Side-chain edits in a minibinder against PagL

The target was the lipid A 3-O-deacylase PagL, from Pseudomonadota.

Target sequence: MRWMLLPIVAVVALVHSEAKAEEPADTNGFLYELKGGILAHDVPNMWSSFSRERGIDLNLEAIFAPKVDVLGGSIRPALGGSFNVQGDTSKIYLDARYEYVFESEVYAAVGLGGAWHNGETSLVRNDRKALGSKLLFHIPVEIGYRFDPHHGLSVYFDHVSNAYTQDSNEGMDTLGIRYGYRF

Starting binder sequence: HYSEEEAEEIREEHNRKAGALIAKMDSAWKQLVEMAENGDKDKEKKISLQAQFAIAAALYGAEVVYYQAQ

In silico complex, binder last:
């Protein structure tokens, strides 16, 4: 249970400490990238063992320009949301997002942050997840490709859970594809 | 609306497609790790394997979304 709390605290502290130190040039403002996508909601057999909810999420995310360079990649703040089109659990989240771009223009990203959701915290129906808390840890993972200076496509995964800090922690995973426009 | 038989066929095909894509990702990943462990500096091979991994990952994500939309 503690393994998820330590990474979150370290990432939050790093974001607060570093995001204000590296303001980018003012040519494109404060946004680095906007992402939109279509995600499969509450997919089974991944980080969370099972699925109770179904359908598709529409995802939108803003990645902000302030960054810290670490080990050849960059950490940026990211704010986004996933909105379930069937009215099941939707969420908004704020992450510290680390991205590394390979020579092939393939990139990998991982993040850590918090999510707030409008779903259930206890088992009230068999077709709704019992997430245990309204505020959850949020862990995205992404693999993508930059096919020019502005455009990219990616596979996106995220996990939310309370890291067993509550009696209920069914967790929820989403997986799908995103398009990104970099400014 | 699918019959029970049609739904089972759709699920089996999904599982087969998804499994094949995961196997492609795993194969590309293992080859990249082997290159790193052996000090293999072949840039063209590395770029090709990275692309193979990314393509398989994208197709896997698309397959999962497609199946969920059924």
């Amino acid at each position: 249970m503690r393994w998820m709390l330590l990474p979150i605290v370290a990432v939050v502290a790093l974001v607060h400490s570093e995001a204000k130190a590296e303001e980018p040039a003012d040519t494109n403002g404060f946004l680095y990238e906007l992402k939109g996508g279509i995600l499969a909601h509450d997919v089974p057999n991944m980080w969370s063992s099972f699925s109770r909810e179904r359908g598709i999420d529409l995802n939108l995310e803003a990645i902000f320009a302030p960054k810290v360079d670490v080990l050849g990649g960059s950490i940026r703040p990211a704010l986004g949301g996933s909105f379930n089109v069937q009215g099941d659990t939707s969420k908004i989240y704020l992450d510290a997002r680390y991205e590394y771009v390979f020579e092939s223009e393939v990139y990998a990203a991982v993040g850590l942050g918090g999510a707030w959701h409008n779903g259930e915290t206890s088992l009230v129906r068999n077709d709704r997840k019992a997430l245990g808390s309204k505020l959850l840890f949020h862990i995205p993972v992404e693999i993508g490709y930059r096919f020019d200076p502005h455009h990219g496509l990616s596979v996106y995964f995220d996990h939310v859970s309370n890291a067993y800090t509550q009696d209920s922690n069914e967790g929820m995973d989403t997986l799908g594809i995103r398009y990104g426009y970099r400014f | 609306h699918y019959s029970e038989e049609e739904a089972e066929e759709i699920r089996e095909e999904h599982n087969r497609k998804a499994g094949a894509l995961i196997a492609k990702m795993d194969s590309a990943w293992k080859q990249l790790v082997e290159m790193a462990e052996n000090g293999d500096k072949d840039k063209e091979k590395k770029i090709s394997l990275q692309a193979q991994f990314a393509i398989a990952a994208a197709l896997y994500g698309a397959e999962v979304v497609y199946y969920q939309a059924q």

All structures and outcomes described here came from computational prediction, and none was measured.

The first variant, G61Y, came out far behind the starting design in the prediction. Gly61, in the binder's second helix, had lightly brushed the target's Val155, Gly176 and Ile177, and with tyrosine there the binder could not be placed reliably. The helix probably lay too close to these strands to admit an aromatic ring.

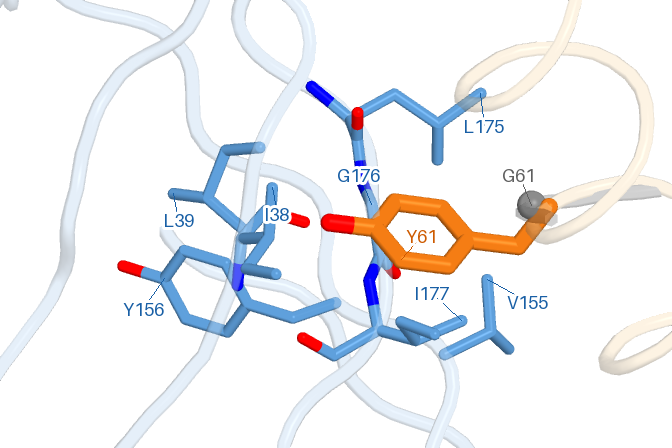
The G61Y edit near the target's Val155, Gly176 and Ile177, with the old side chain in gray, the new one in orange and target residues in blue. Dashes in these pictures mark polar contacts in a single prediction; the text counts only contacts that most of the models share.

I22S, in the first helix, was predicted to destabilize the complex severely. The binder's Ile22 had made no consistent contact with PagL, yet the serine variant had no dependable binding mode. The contacts did not explain this, although a small polar residue may have weakened the packing between the binder's helices.

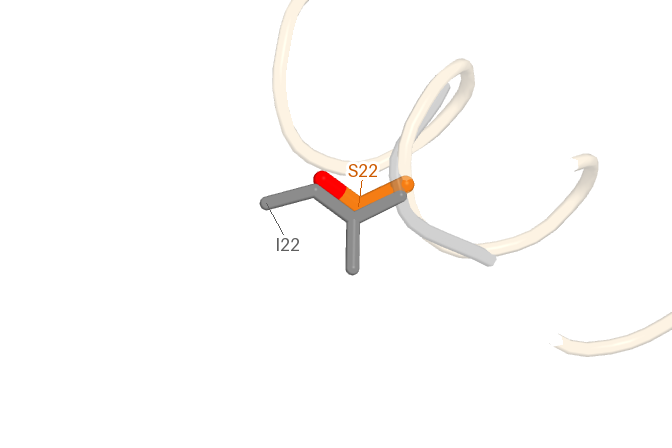
The I22S edit, with no target residue near enough to be drawn.

Q50E, in the second helix, came out ahead in the prediction and became the incumbent, the design on which further edits were made. Like the glutamine before it, Glu50 rested against the target's Phe102 and Ser104 and formed a hydrogen bond with Ser104. The unchanged contacts left the gain unexplained, but a charged carboxylate may have accepted that bond more strongly than a neutral amide.

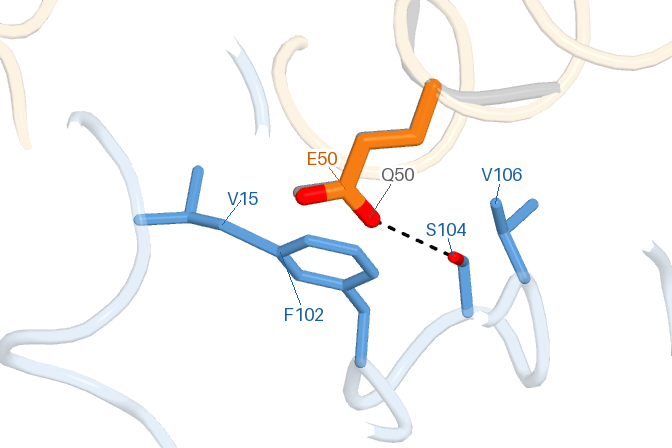
The Q50E edit beside the target's Phe102, Ser104 and Val106.

W29F left the prediction about where it was, so the edit was not kept. Neither tryptophan nor phenylalanine at this first-helix position touched the target consistently, which suggested that either ring could serve.

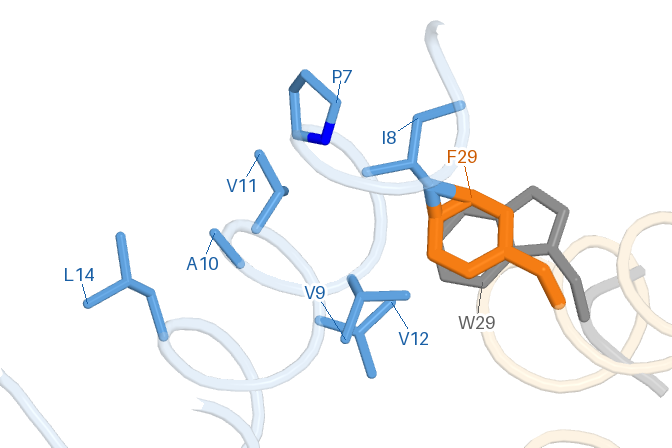
The W29F edit with nearby target residues, including Pro7, Ala10 and Val11.

With Q68L, the binder fell far behind the incumbent in the prediction. Gln68, near the end of the second helix, had nestled against the target's Ala40, Gly55 and Ile56 and hydrogen-bonded to the backbone of His41 and Gly55. The leucine variant could not be docked with confidence. A hydrocarbon side chain cannot form those bonds, so the edit probably removed a polar anchor.

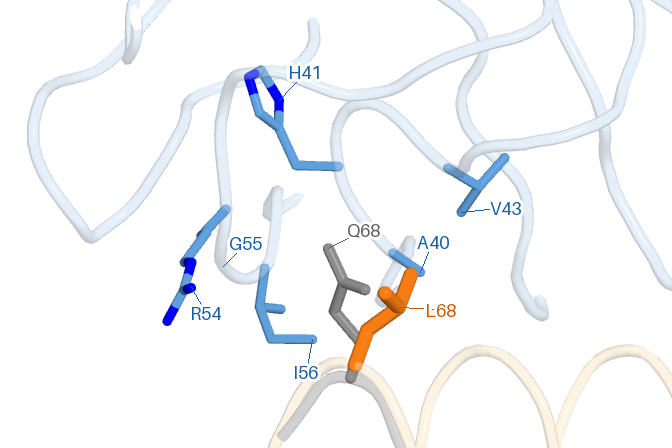
The Q68L edit among the target's Ala40, His41, Gly55 and Ile56.

Y60G was predicted to destabilize the complex greatly. The binder's Tyr60, in the second helix, had lain against the target's Met46 and Leu175, and without its ring the binder's placement became uncertain. Glycine offers almost no packing surface and also tends to loosen a helix, and either effect could have contributed.

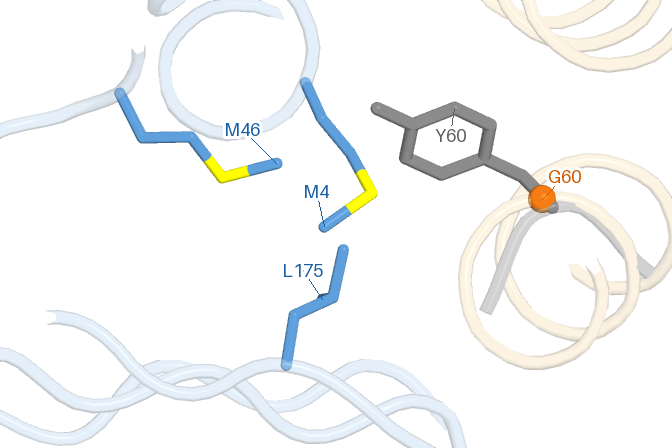
The Y60G edit near the target's Met4, Met46 and Leu175.

The A58R variant trailed the incumbent by a wide margin in the prediction. Ala58, in the second helix, had only grazed the target's Val155 and Ile177, and arginine there yielded no trustworthy arrangement of the two proteins. Its long, charged side chain was probably a poor match for this nonpolar patch.

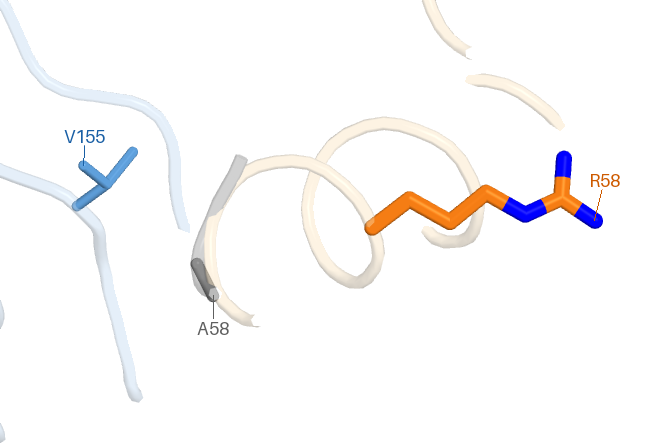
The A58R edit next to the target's Val155.

F53M put the binder far behind in the prediction. Phe53 had reached from the second helix to the target's Ile143, whereas methionine kept no steady hold on PagL. Both residues are hydrophobic, so the result suggested that shape mattered too, with a flat, rigid ring supplying packing that a flexible chain did not.

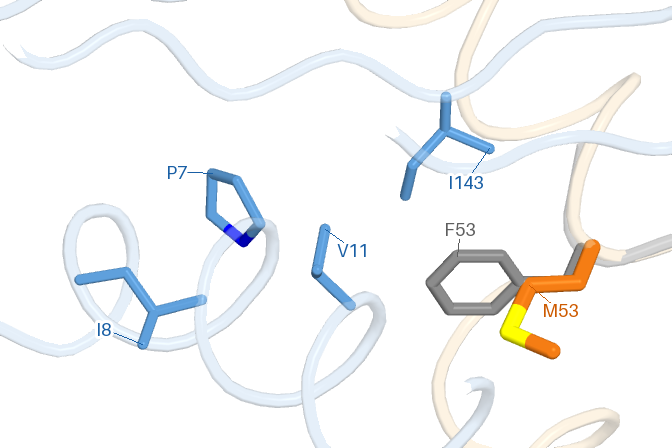
The F53M edit with the target's Pro7, Ile8, Val11 and Ile143.

For Q68I, the prediction was a strongly destabilized complex. Isoleucine could not reproduce the hydrogen bonds from the binder's Gln68 to the backbone of the target's His41 and Gly55, and no reliable binding mode emerged. Two differently branched hydrocarbons had now fared alike, pointing to the missing amide as the likely cause.

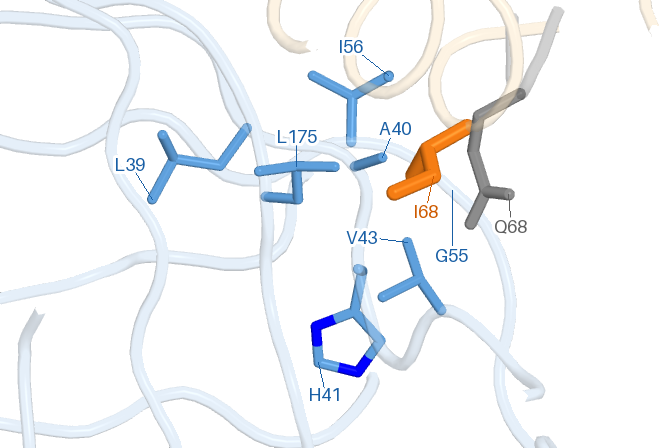
The Q68I edit beside the target's Ala40, His41, Gly55 and Ile56.

Q68N finished roughly level with the incumbent in the prediction and was not carried forward. The shorter asparagine gave up packing against the target's Gly55 and Ile56, but it still touched Ala40 and bonded to the backbone of His41 and Gly55. Set beside leucine and isoleucine, it implied that hydrogen bonding mattered more here than the extent of packing.

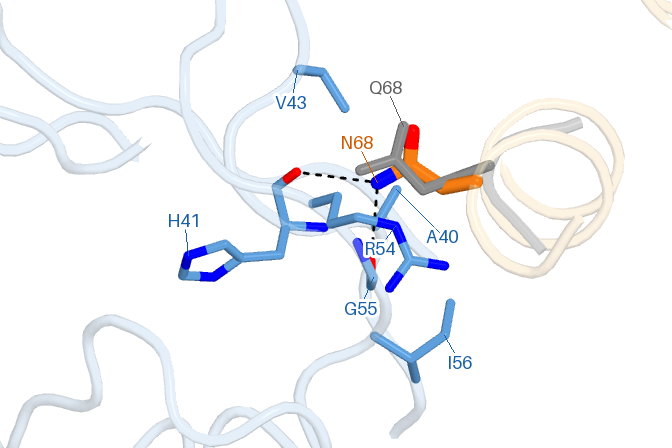
The Q68N edit near the target's Ala40, His41, Gly55 and Ile56.

V65I came out far behind in the prediction. Val65, in the second helix, had fitted against the target's Ile38 and Leu39. Isoleucine kept Ile38 and met Gly176 and Ile177 but lost Leu39, while the binder's Ala69 parted from the target's Ile56. One extra carbon may have been enough to shift the end of the helix out of a close fit.

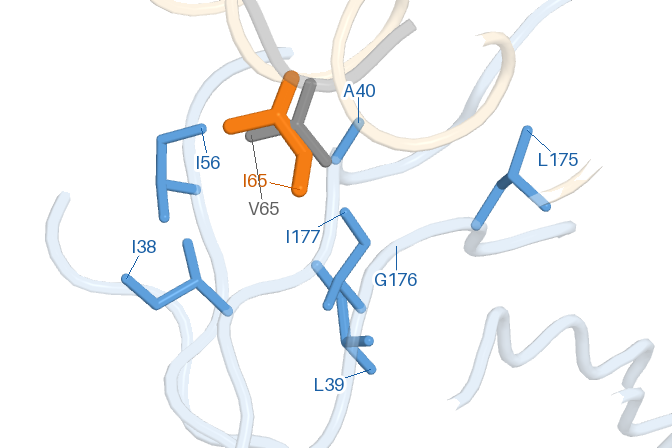
The V65I edit among the target's Ile38, Leu39, Gly176 and Ile177.

A large destabilization was predicted for Y60R. Where the binder's Tyr60 had covered the target's Met46 and Leu175, arginine left the complex without a convincing structure. Arginine is large and suits helices, so this result and the glycine one together suggested a need for the ring's packing on a nonpolar surface.

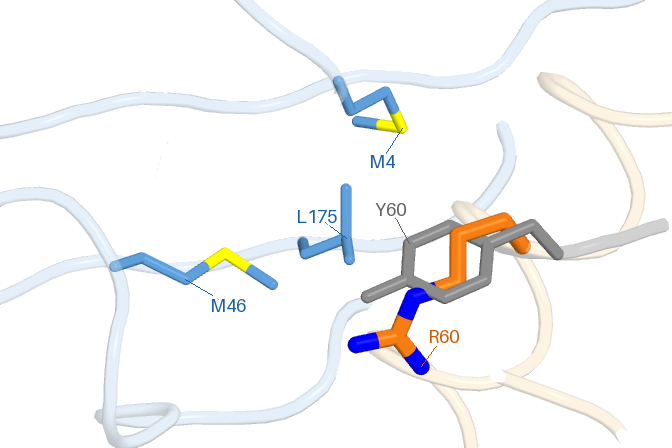
The Y60R edit with the target's Met4, Met46 and Leu175.

K46V made no appreciable difference to the prediction, and the incumbent stayed. Neither residue at this second-helix position engaged PagL steadily. A salt bridge appeared nearby, between the binder's Lys43 and the target's Glu18, but an added contact need not bring a net gain.

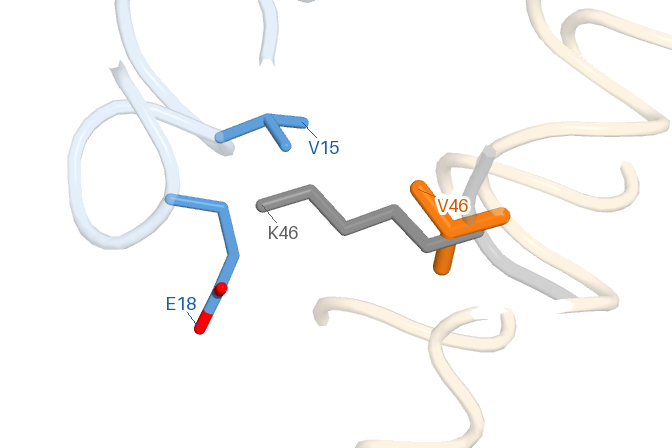
The K46V edit near the target's Val15 and Glu18.

M25R, in the first helix, dropped the binder far behind in the prediction. Met25 had no regular partner on the target, and arginine only skimmed the target's Trp3 and Leu6. Such faint contacts did not account for the loss, though a charge may have been unwelcome beside those nonpolar residues or within the binder's own fold.

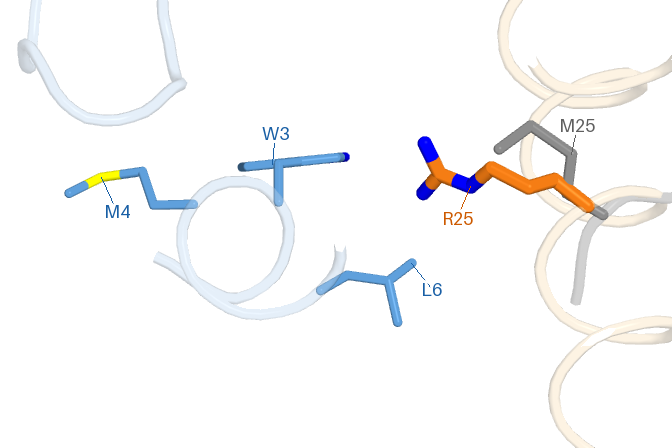
The M25R edit beside the target's Trp3, Met4 and Leu6.

A51R was predicted to stabilize the complex, and it joined Q50E in the incumbent. Ala51, in the second helix, had scarcely reached the target's Val106. Arginine hydrogen-bonded to the backbone of the target's Ser104 and lay against Tyr145. This site, where a loop adjoined the strands, apparently offered both a partner for the polar tip and a surface for the long side chain.

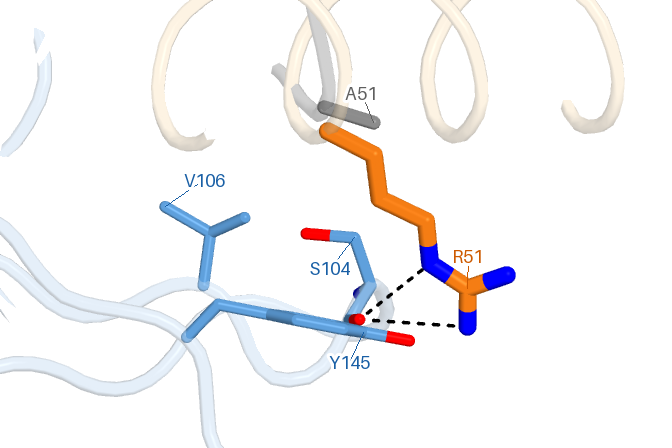
The A51R edit with the target's Ser104, Val106 and Tyr145.

The A58I variant moved ahead of that new incumbent in the prediction and replaced it. Alanine's glancing contact with the target's Val155 and Ile177 gave way to isoleucine packing against Leu153 and Ser154. The site evidently had room for more than a methyl group, so the earlier loss with arginine probably reflected its charge or greater length.

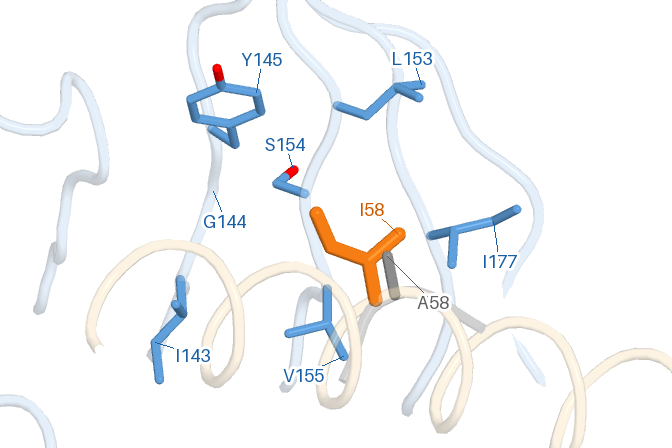
The A58I edit among the target's Leu153, Ser154, Val155 and Ile177.

A62K came out about even with the incumbent in the prediction and was not adopted. Alanine and lysine at this second-helix position both leaned on the target's Ile177. Lysine's hydrocarbon stem may have preserved the contact while its charged end pointed away.

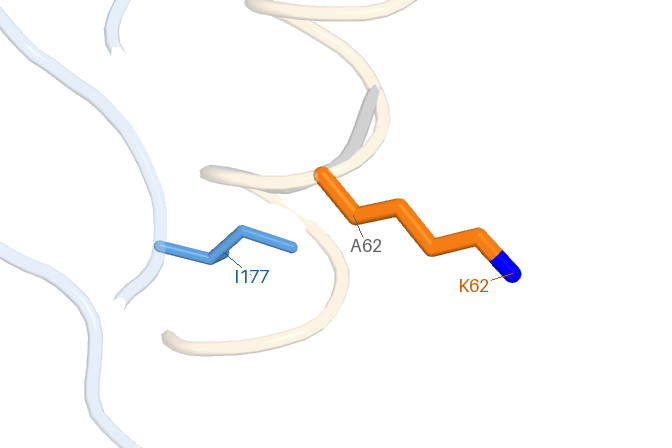
The A62K edit next to the target's Ile177.

The best design overall combined Q50E, A51R and A58I. It came out far ahead of the start in the prediction, with a confidently modelled interface.

Final binder sequence: HYSEEEAEEIREEHNRKAGALIAKMDSAWKQLVEMAENGDKDKEKKISLERQFAIAAILYGAEVVYYQAQ

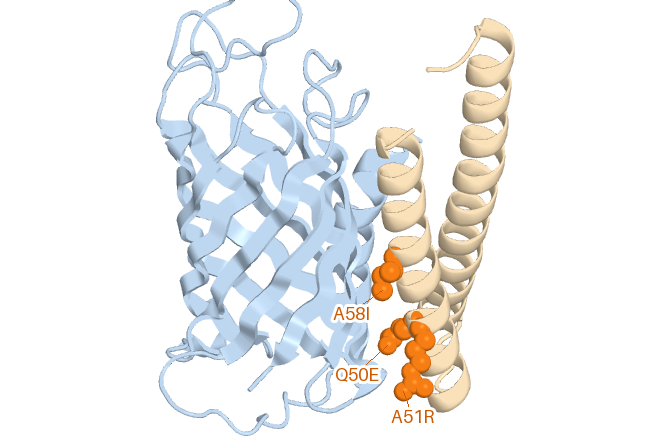
The whole final complex, with the target in pale blue, the binder in pale orange and the side chains that differ from the start as orange spheres.

Against PagL, the predictions favored a binder whose second helix laid a closely fitted, nonpolar face on the target's strands. That meant aromatic rings at binder positions 53 and 60, against the target's Ile143 and Leu175, and a branched hydrophobic residue at 58, against Leu153 and Ser154. It also meant keeping the binder's Gly61 and Val65, where the larger replacements tried were costly.

Polar groups were favored toward either end of that face. At one end, the binder's Glu50 and Arg51 hydrogen-bonded to the target's Ser104. At the other, an amide at binder position 68, from glutamine or asparagine, bonded to the backbone of the target's His41 and Gly55.

Binder positions 29, 46 and 62 tolerated the edits tried. The predictions argued against arginine at 25, 58 or 60, a purely nonpolar residue at 68, and the loss of either ring at 53 or 60. They also favored keeping the first helix's hydrophobic Ile22 and Met25, even though neither had a steady target contact when it was edited.